The target was a Gp49 family protein, with this sequence: MKYIHIEIVEAEPTIANHSTEKIKEGEEGMLVTCKSGYKHFVPKKVFDRRYLPIIPNPKLTKSDVSVSQDMVDRFISDVDPTTLRGKTTLVRCRLVNSFEINETSTCVDKGNYDQSIGCSVCMERIGNKIWDYLGFLLATAVHGFERPMMSPEVSEIEE

The starting design was a 64-residue minibinder: MTVLEKGVREMKRLGLSETQIELSVRLARKYLRAGDEAAAEEMLKIMILRKGKAVAKEQEAARQ

In silico complex, binder last:
Amino acid sequence: MKYIHIEIVEAEPTIANHSTEKIKEGEEGMLVTCKSGYKHFVPKKVFDRRYLPIIPNPKLTKSDVSVSQDMVDRFISDVDPTTLRGKTTLVRCRLVNSFEINETSTCVDKGNYDQSIGCSVCMERIGNKIWDYLGFLLATAVHGFERPMMSPEVSEIEE
Amino acid sequence: MTVLEKGVREMKRLGLSETQIELSVRLARKYLRAGDEAAAEEMLKIMILRKGKAVAKEQEAARQ
């Protein structure tokens, strides 16, 4: 049976103080502190690939955890624009979690078509979607789930 | 001066962040490896246009 759990961790630069199969003493990395207080070492290259920094929106003063444009930009892995039938720009965007966002923008008049403009429109929509996805992700990581539970009386009833 | 050098210089001049520049260069290099300098230049231009809209969006979010 599979379950999902997502959390925010703290991390600080450190040096490995012992060796394992994948870690060498003296290696640069991050000391990661989980929500439980458990600590472990992650090599720098692995950390940079696997962790997304939370860089708050500088205009927000009441939240330590918020979405920023820097976070949105870090979430984009690849962008591939294509022109379809001379008047439509299709932009395929791949995110760092392998999720894909595809957007289109169609010019009314072929004479006014410009792929750069169409791409700009699509990228704005993609950015808006990533903002929303990151907001959802951060809410999940901060609050977790509080699912309704069956009454203890029901669960204590014997067959 | 290469397309990337000109683009990075312009992006720094306009105040794009290191993250924005890194993303822009990564995307443009895809086209340069394919030999398409014009597409690389257009990608860098698109990323510059995106900065203005991003600033407005952050300011708008902070006011809400």

All structures and binding effects described here came from computational prediction, and none was measured in a laboratory.

The first candidate changed K to N at position 30, in the binder's second helix. The lysine formed a salt bridge with target D78 and a hydrogen bond to the V79 backbone. Predicted binding was weaker, and the complex could not be modelled reliably. Asparagine, shorter and uncharged, probably could not replace either interaction. The starting design remained the template, the best design so far.

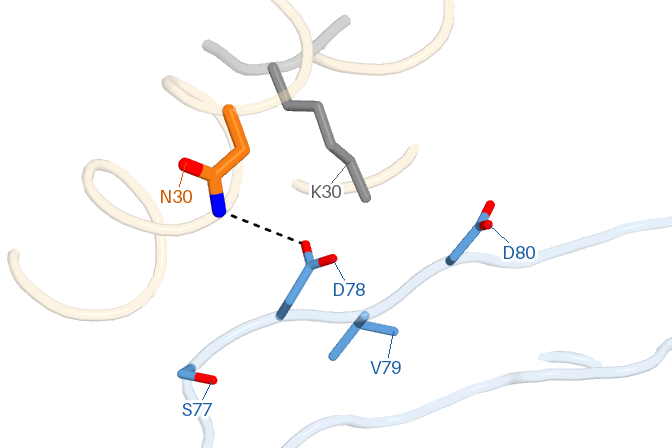
K to N at position 30, with the old side chain gray, the new one orange, and target S77, D78, V79 and D80 blue. Here and below, any dashes link polar atoms that lie close in one sampled model; only those that persist from model to model count as bonds in the text.

Next, Y to L at position 31 was paired with A to I at position 54, in the third helix. The tyrosine grazed target V79, D80 and P81, while the alanine rested against Q69. The predicted effect was negative. With no dependable binding geometry, neither substitution could be singled out, and both were set aside.

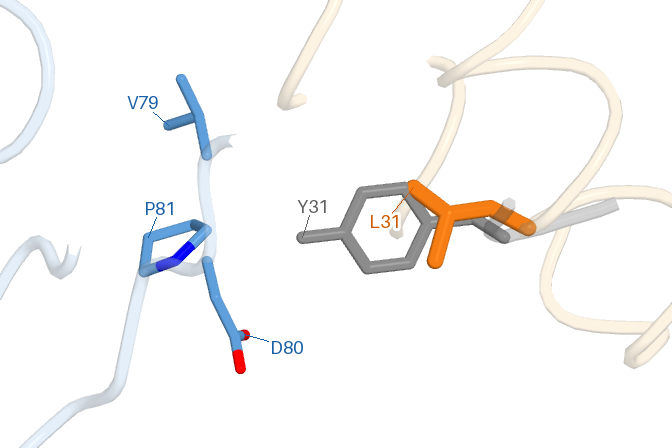
Y to L at position 31, overlaid on the template's pose, near target V79, D80 and P81.

Another candidate combined R to W at position 26 with A to S at position 54. The arginine, on the second helix, hydrogen-bonded to the target backbone at I76 and S77, and the alanine touched Q69. Predicted affinity was lower, and the binder's placement was uncertain. Losing the backbone bonds was a plausible cause, although the serine may have contributed.

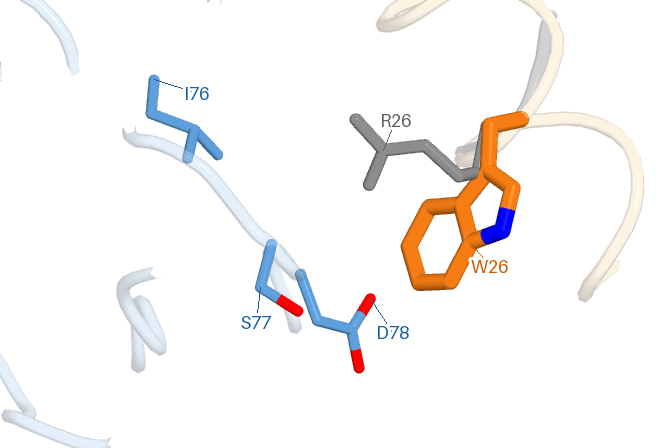
R to W at position 26, overlaid on the template's pose, beside target I76, S77 and D78.

Near the binder's C terminus, A to L at position 62 enlarged a residue lying against target K59. Predicted binding was essentially unchanged. The leucine reached L60 as well as K59, but extra contact at this edge apparently mattered little, and it was not kept.

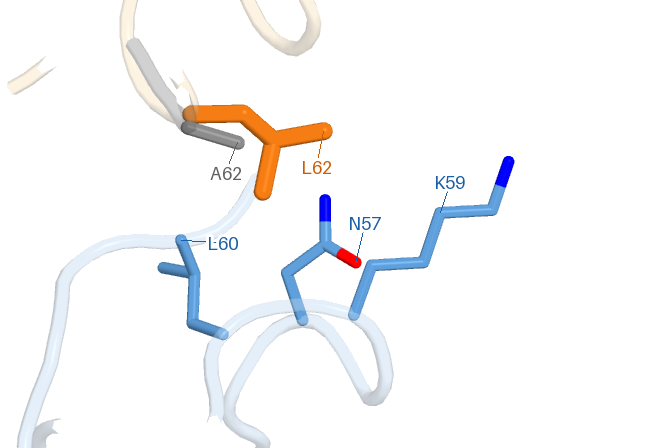
A to L at position 62, with target N57, K59 and L60.

R to F at position 26 replaced only the arginine that bonded to the backbone of target I76 and S77. This candidate was predicted to bind more weakly, and no convincing complex emerged. A phenyl ring cannot donate hydrogen bonds to backbone carbonyls, so both aromatic replacements suggested a need for arginine's flexible reach and polar tip.

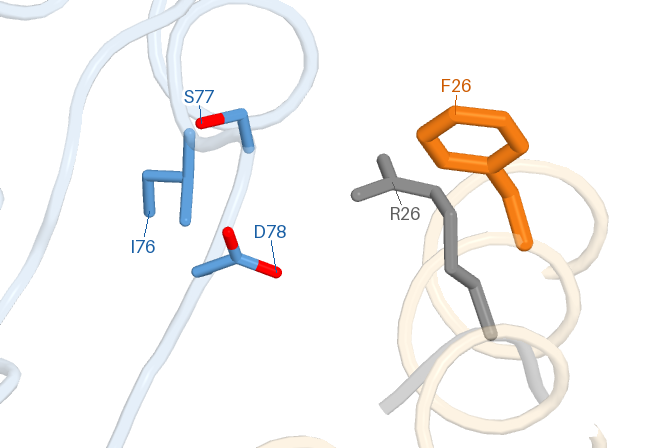
R to F at position 26, with target I76, S77 and D78.

S to K at position 17 came together with E to Q at position 58. The serine, in a binder loop, brushed target D70. The glutamate, on the third helix, lay against target N57, Q69 and W131, with hydrogen bonds to the first two. The modelled interaction got weaker, leaving no trustworthy structure to explain why.

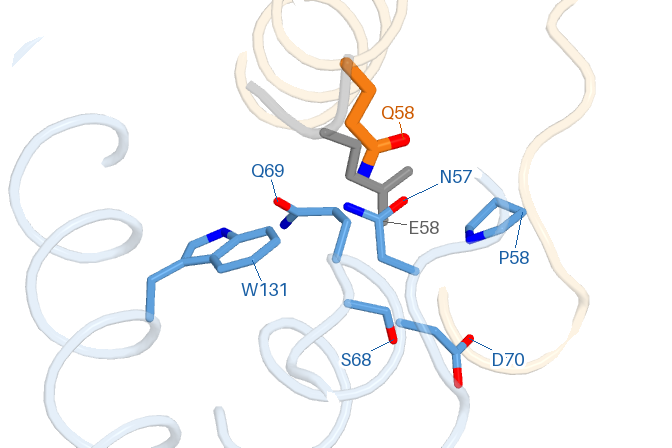
E to Q at position 58, overlaid on the template's pose, near target N57, Q69 and W131.

E to Q at position 58 was then made alone, removing the charge beside target N57, Q69 and W131. Predicted affinity stayed about level, and the template was retained. The glutamine held no stable contact, while binder L49 gained one with target S116. The glutamate's contacts therefore seemed dispensable, which pointed to K17, alone or in combination, as the preceding candidate's problem.

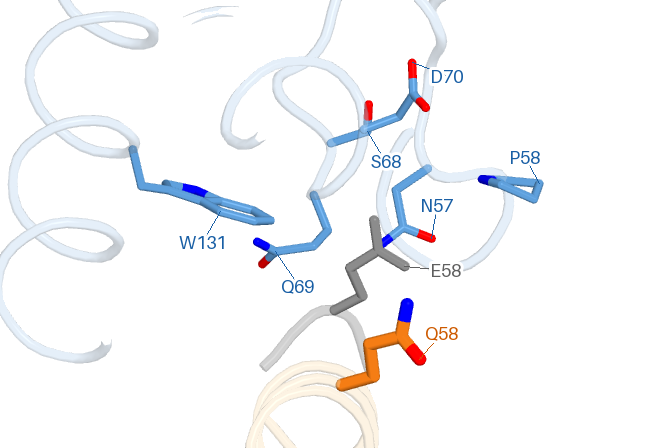
E to Q at position 58, with target N57, Q69 and W131 among the surrounding residues.

K to F at position 51 replaced a third-helix lysine that had no consistent contact with the target. Predicted binding was much stronger, and this became the template. The ring packed against target D73, and the interface shifted around it. Binder Q20 gained a hydrogen bond to D73, while binder M47 and L49 met target M123 and S116, respectively. D73 lost its contact with binder L23 and its salt bridge with R50, and binder K53 stopped packing against target E124. The phenylalanine probably filled unused space and helped both helices settle.

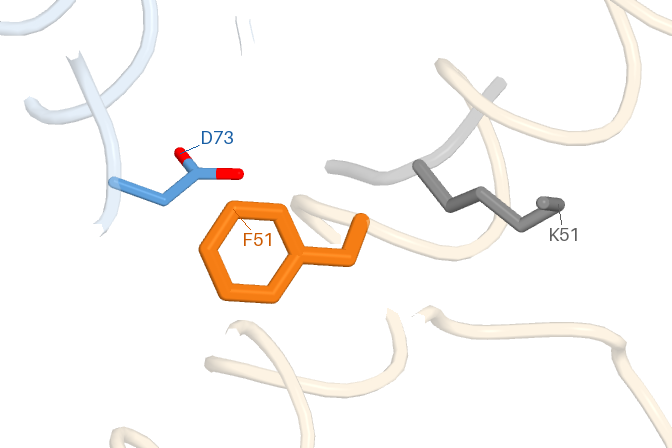
K to F at position 51, beside target D73.

On that template, L to A at position 27 shortened a second-helix side chain nestled against target D78 and V79. Predicted affinity was far lower, with no well-defined binding mode. A methyl group was presumably too small to cover this stretch of target strand.

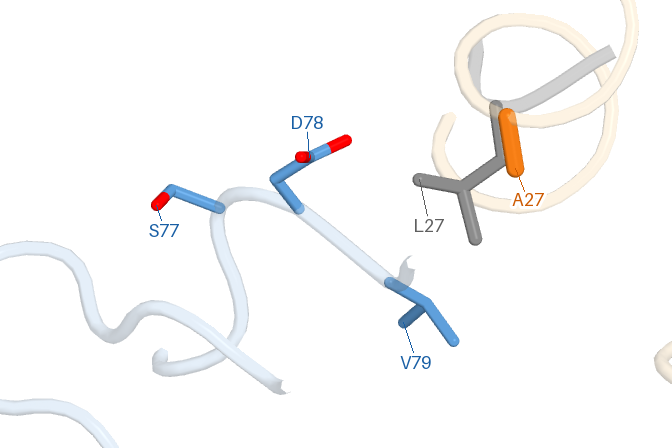
L to A at position 27, with target S77, D78 and V79.

T to Y at position 19 altered the early part of the second helix, where threonine hydrogen-bonded to target D70 and fitted against D70, D73 and R74. The predicted effect was strongly negative. The binder could not be placed with confidence, perhaps because the ring was too bulky to sit so near the target helix.

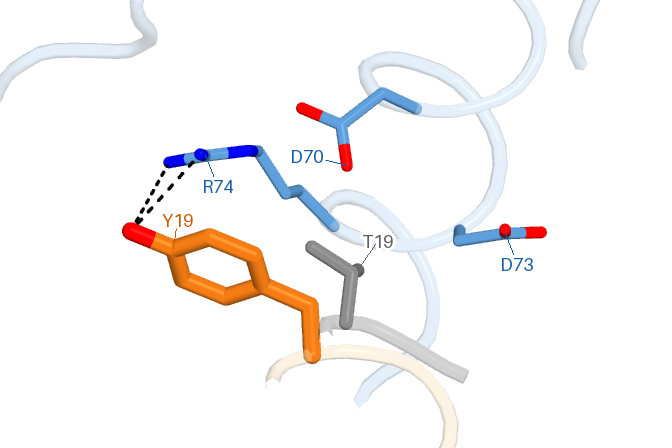
T to Y at position 19, with target D70, D73 and R74.

L to K at position 27 put a positive charge where leucine had touched target D78 and V79. The modelled interaction became much weaker, and its geometry was unresolved. Any attraction to D78 apparently could not make up for the leucine. Together with the alanine result, this suggested that the site needed nonpolar bulk.

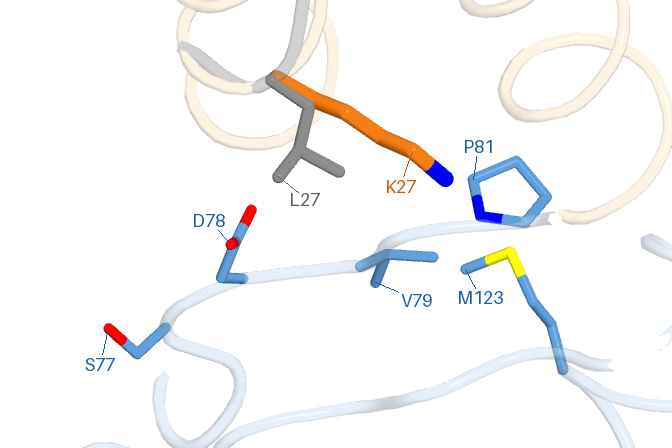
L to K at position 27, overlaid on the template's pose, near target D78, V79, P81 and M123.

T to S at position 19 kept the hydroxyl that bonded to target D70 but removed a methyl group from the residue lying against D70, D73 and R74. The candidate was predicted to bind far more weakly. Serine preserved the hydrogen bond and lost the packing, implying that threonine's branched shape mattered beyond its hydroxyl.

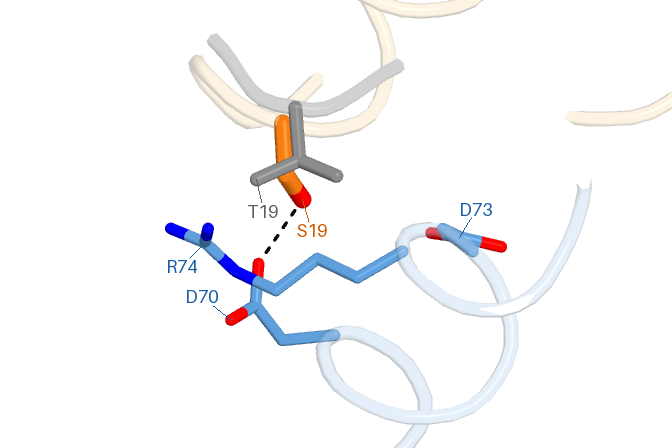
T to S at position 19, with target D70, D73 and R74.

Two second-helix substitutions followed, Q to S at position 20 and K to R at position 30. The glutamine hydrogen-bonded to target D73, and the lysine engaged D78 and the V79 backbone. Predicted binding was much weaker, without a reliable model of the complex. Serine may have been too short, or arginine's broad tip a poor fit despite its charge, but their effects could not be separated.

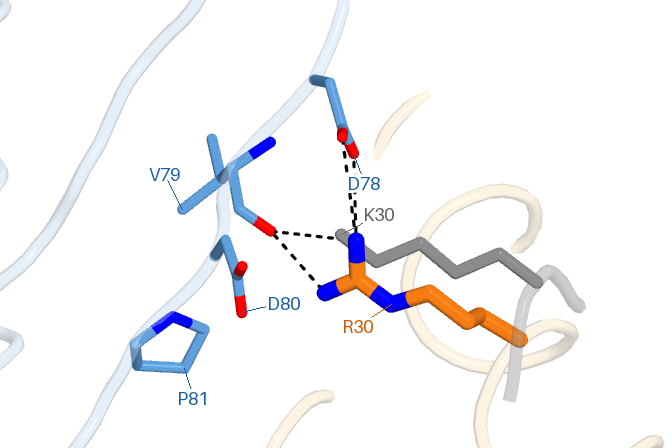
K to R at position 30, with target D78, V79, D80 and P81.

On the third helix, E to Q at position 42 accompanied R to Y at position 50. The glutamate hydrogen-bonded to target S116, and the arginine lay along S120, M123 and E124. Predicted affinity was higher, and both substitutions entered the template. Q42 bonded to target Q115 as well as S116, while Y50 covered M123 and E124. Packing was lost between binder T19 and target D70, and between binder M47 and target M123. The gain could have come from the amide's added hydrogen bond, the ring's fit against methionine, or both.

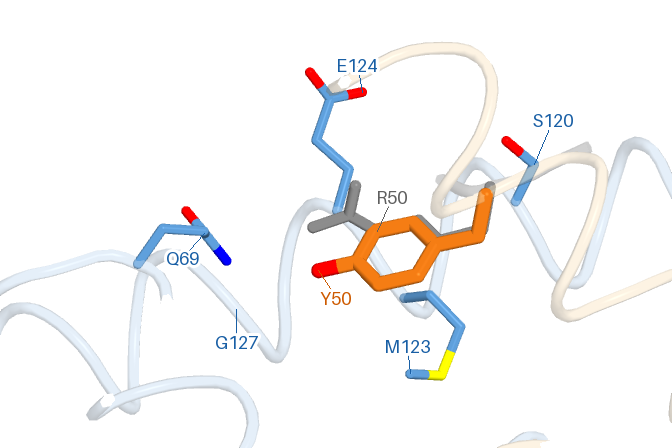
R to Y at position 50, with target S120, M123 and E124 among its neighbours.

A to I at position 54 was now made alone, at an alanine that no longer touched the target consistently. The modelled interaction got much stronger, and the isoleucine was carried forward. It reached target Q69, probably closing a gap with its larger nonpolar side chain. Its earlier pairing may thus have suffered from the substitution at position 31, although the template had also changed since then.

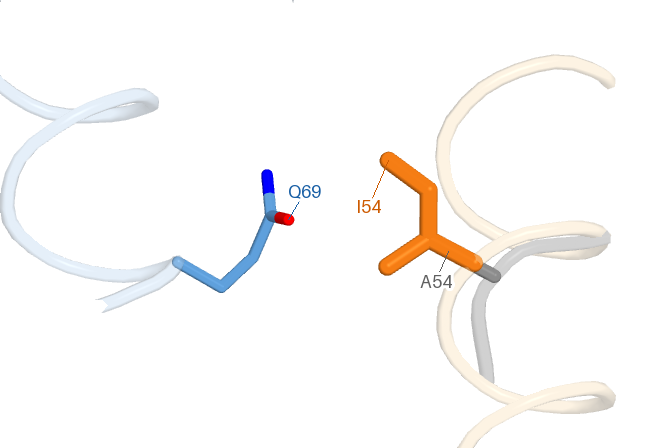
A to I at position 54, beside target Q69.

T to W at position 19 was combined with Y to S at position 50. The threonine bonded to target D70 and touched D73 and R74, while the tyrosine rested on M123 and E124. Predicted affinity fell sharply. Tryptophan contacted only R74, serine only M123, and binder K53 lost its salt bridge to target E124. Both sites lost contacts, so either substitution could have been responsible.

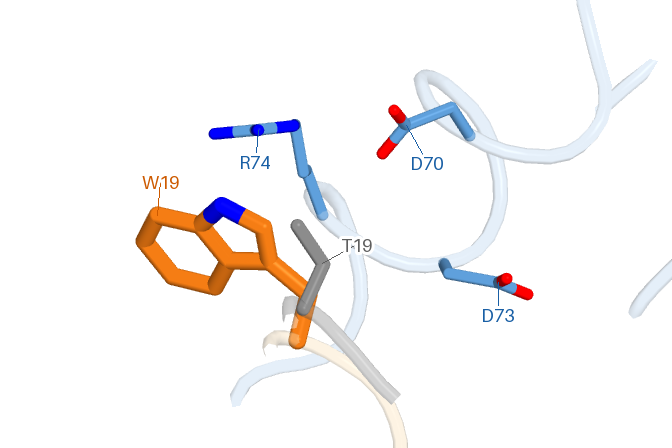
T to W at position 19, with target D70, D73 and R74.

K to E at position 45 and F to N at position 51 changed third-helix residues that leaned on target S116 and D73, respectively. The predicted effect was negative. E45 kept its contact and added a hydrogen bond to S116, but N51 scarcely reached D73. Binder Q20 lost its bond to D73, and binder T19 shifted its packing from D73 and R74 to D70. Binder L23 and K30 gained packing against D73 and D78, respectively. Removing the ring was a likely cause, though the charge reversal was never tested alone.

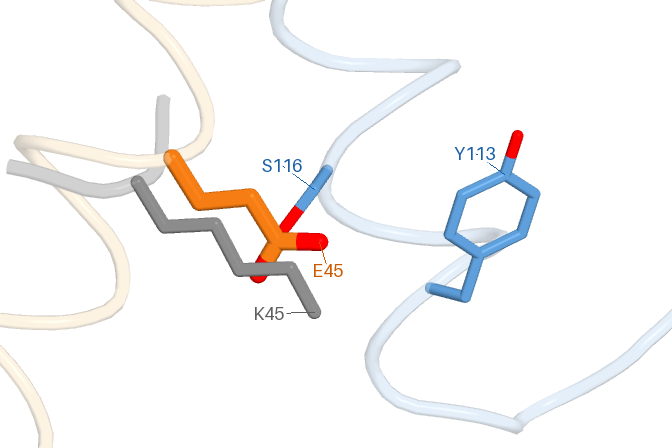
K to E at position 45, with target Y113 and S116.

The best design overall carried Q42, Y50, F51 and I54. It had a confidently modelled interface and was predicted to bind far more tightly than the start: MTVLEKGVREMKRLGLSETQIELSVRLARKYLRAGDEAAAEQMLKIMILYFGKIVAKEQEAARQ

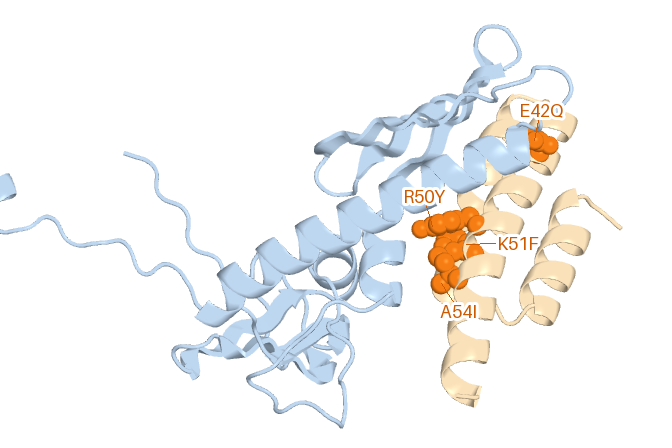
The final complex, with the target pale blue, the binder pale orange, and side chains that differ from the start as orange spheres.

Overall, the predictions favored a binder that met this target with two helices. On the second helix, they preferred a compact, branched threonine at position 19 and a nonpolar leucine at 27. Around these, long polar side chains supplied the hydrogen bonds: Q20 to target D73, and R26 and K30 to the target backbone, with K30 also pairing with D78.

On the third helix, the clearest predicted gains came from hydrophobic bulk, with F51 against target D73 and I54 against Q69. An amide at 42 and an aromatic ring at 50 were favored as a pair. Binder M43 and I46 covered target P81, and K53 paired with target E124, though none of these was varied. The substitutions at 58 and 62 made little difference alone. The predictions argued against shrinking or greatly enlarging residue 19, placing an aromatic ring at 26, making 27 small or charged, and putting a short neutral side chain at 30.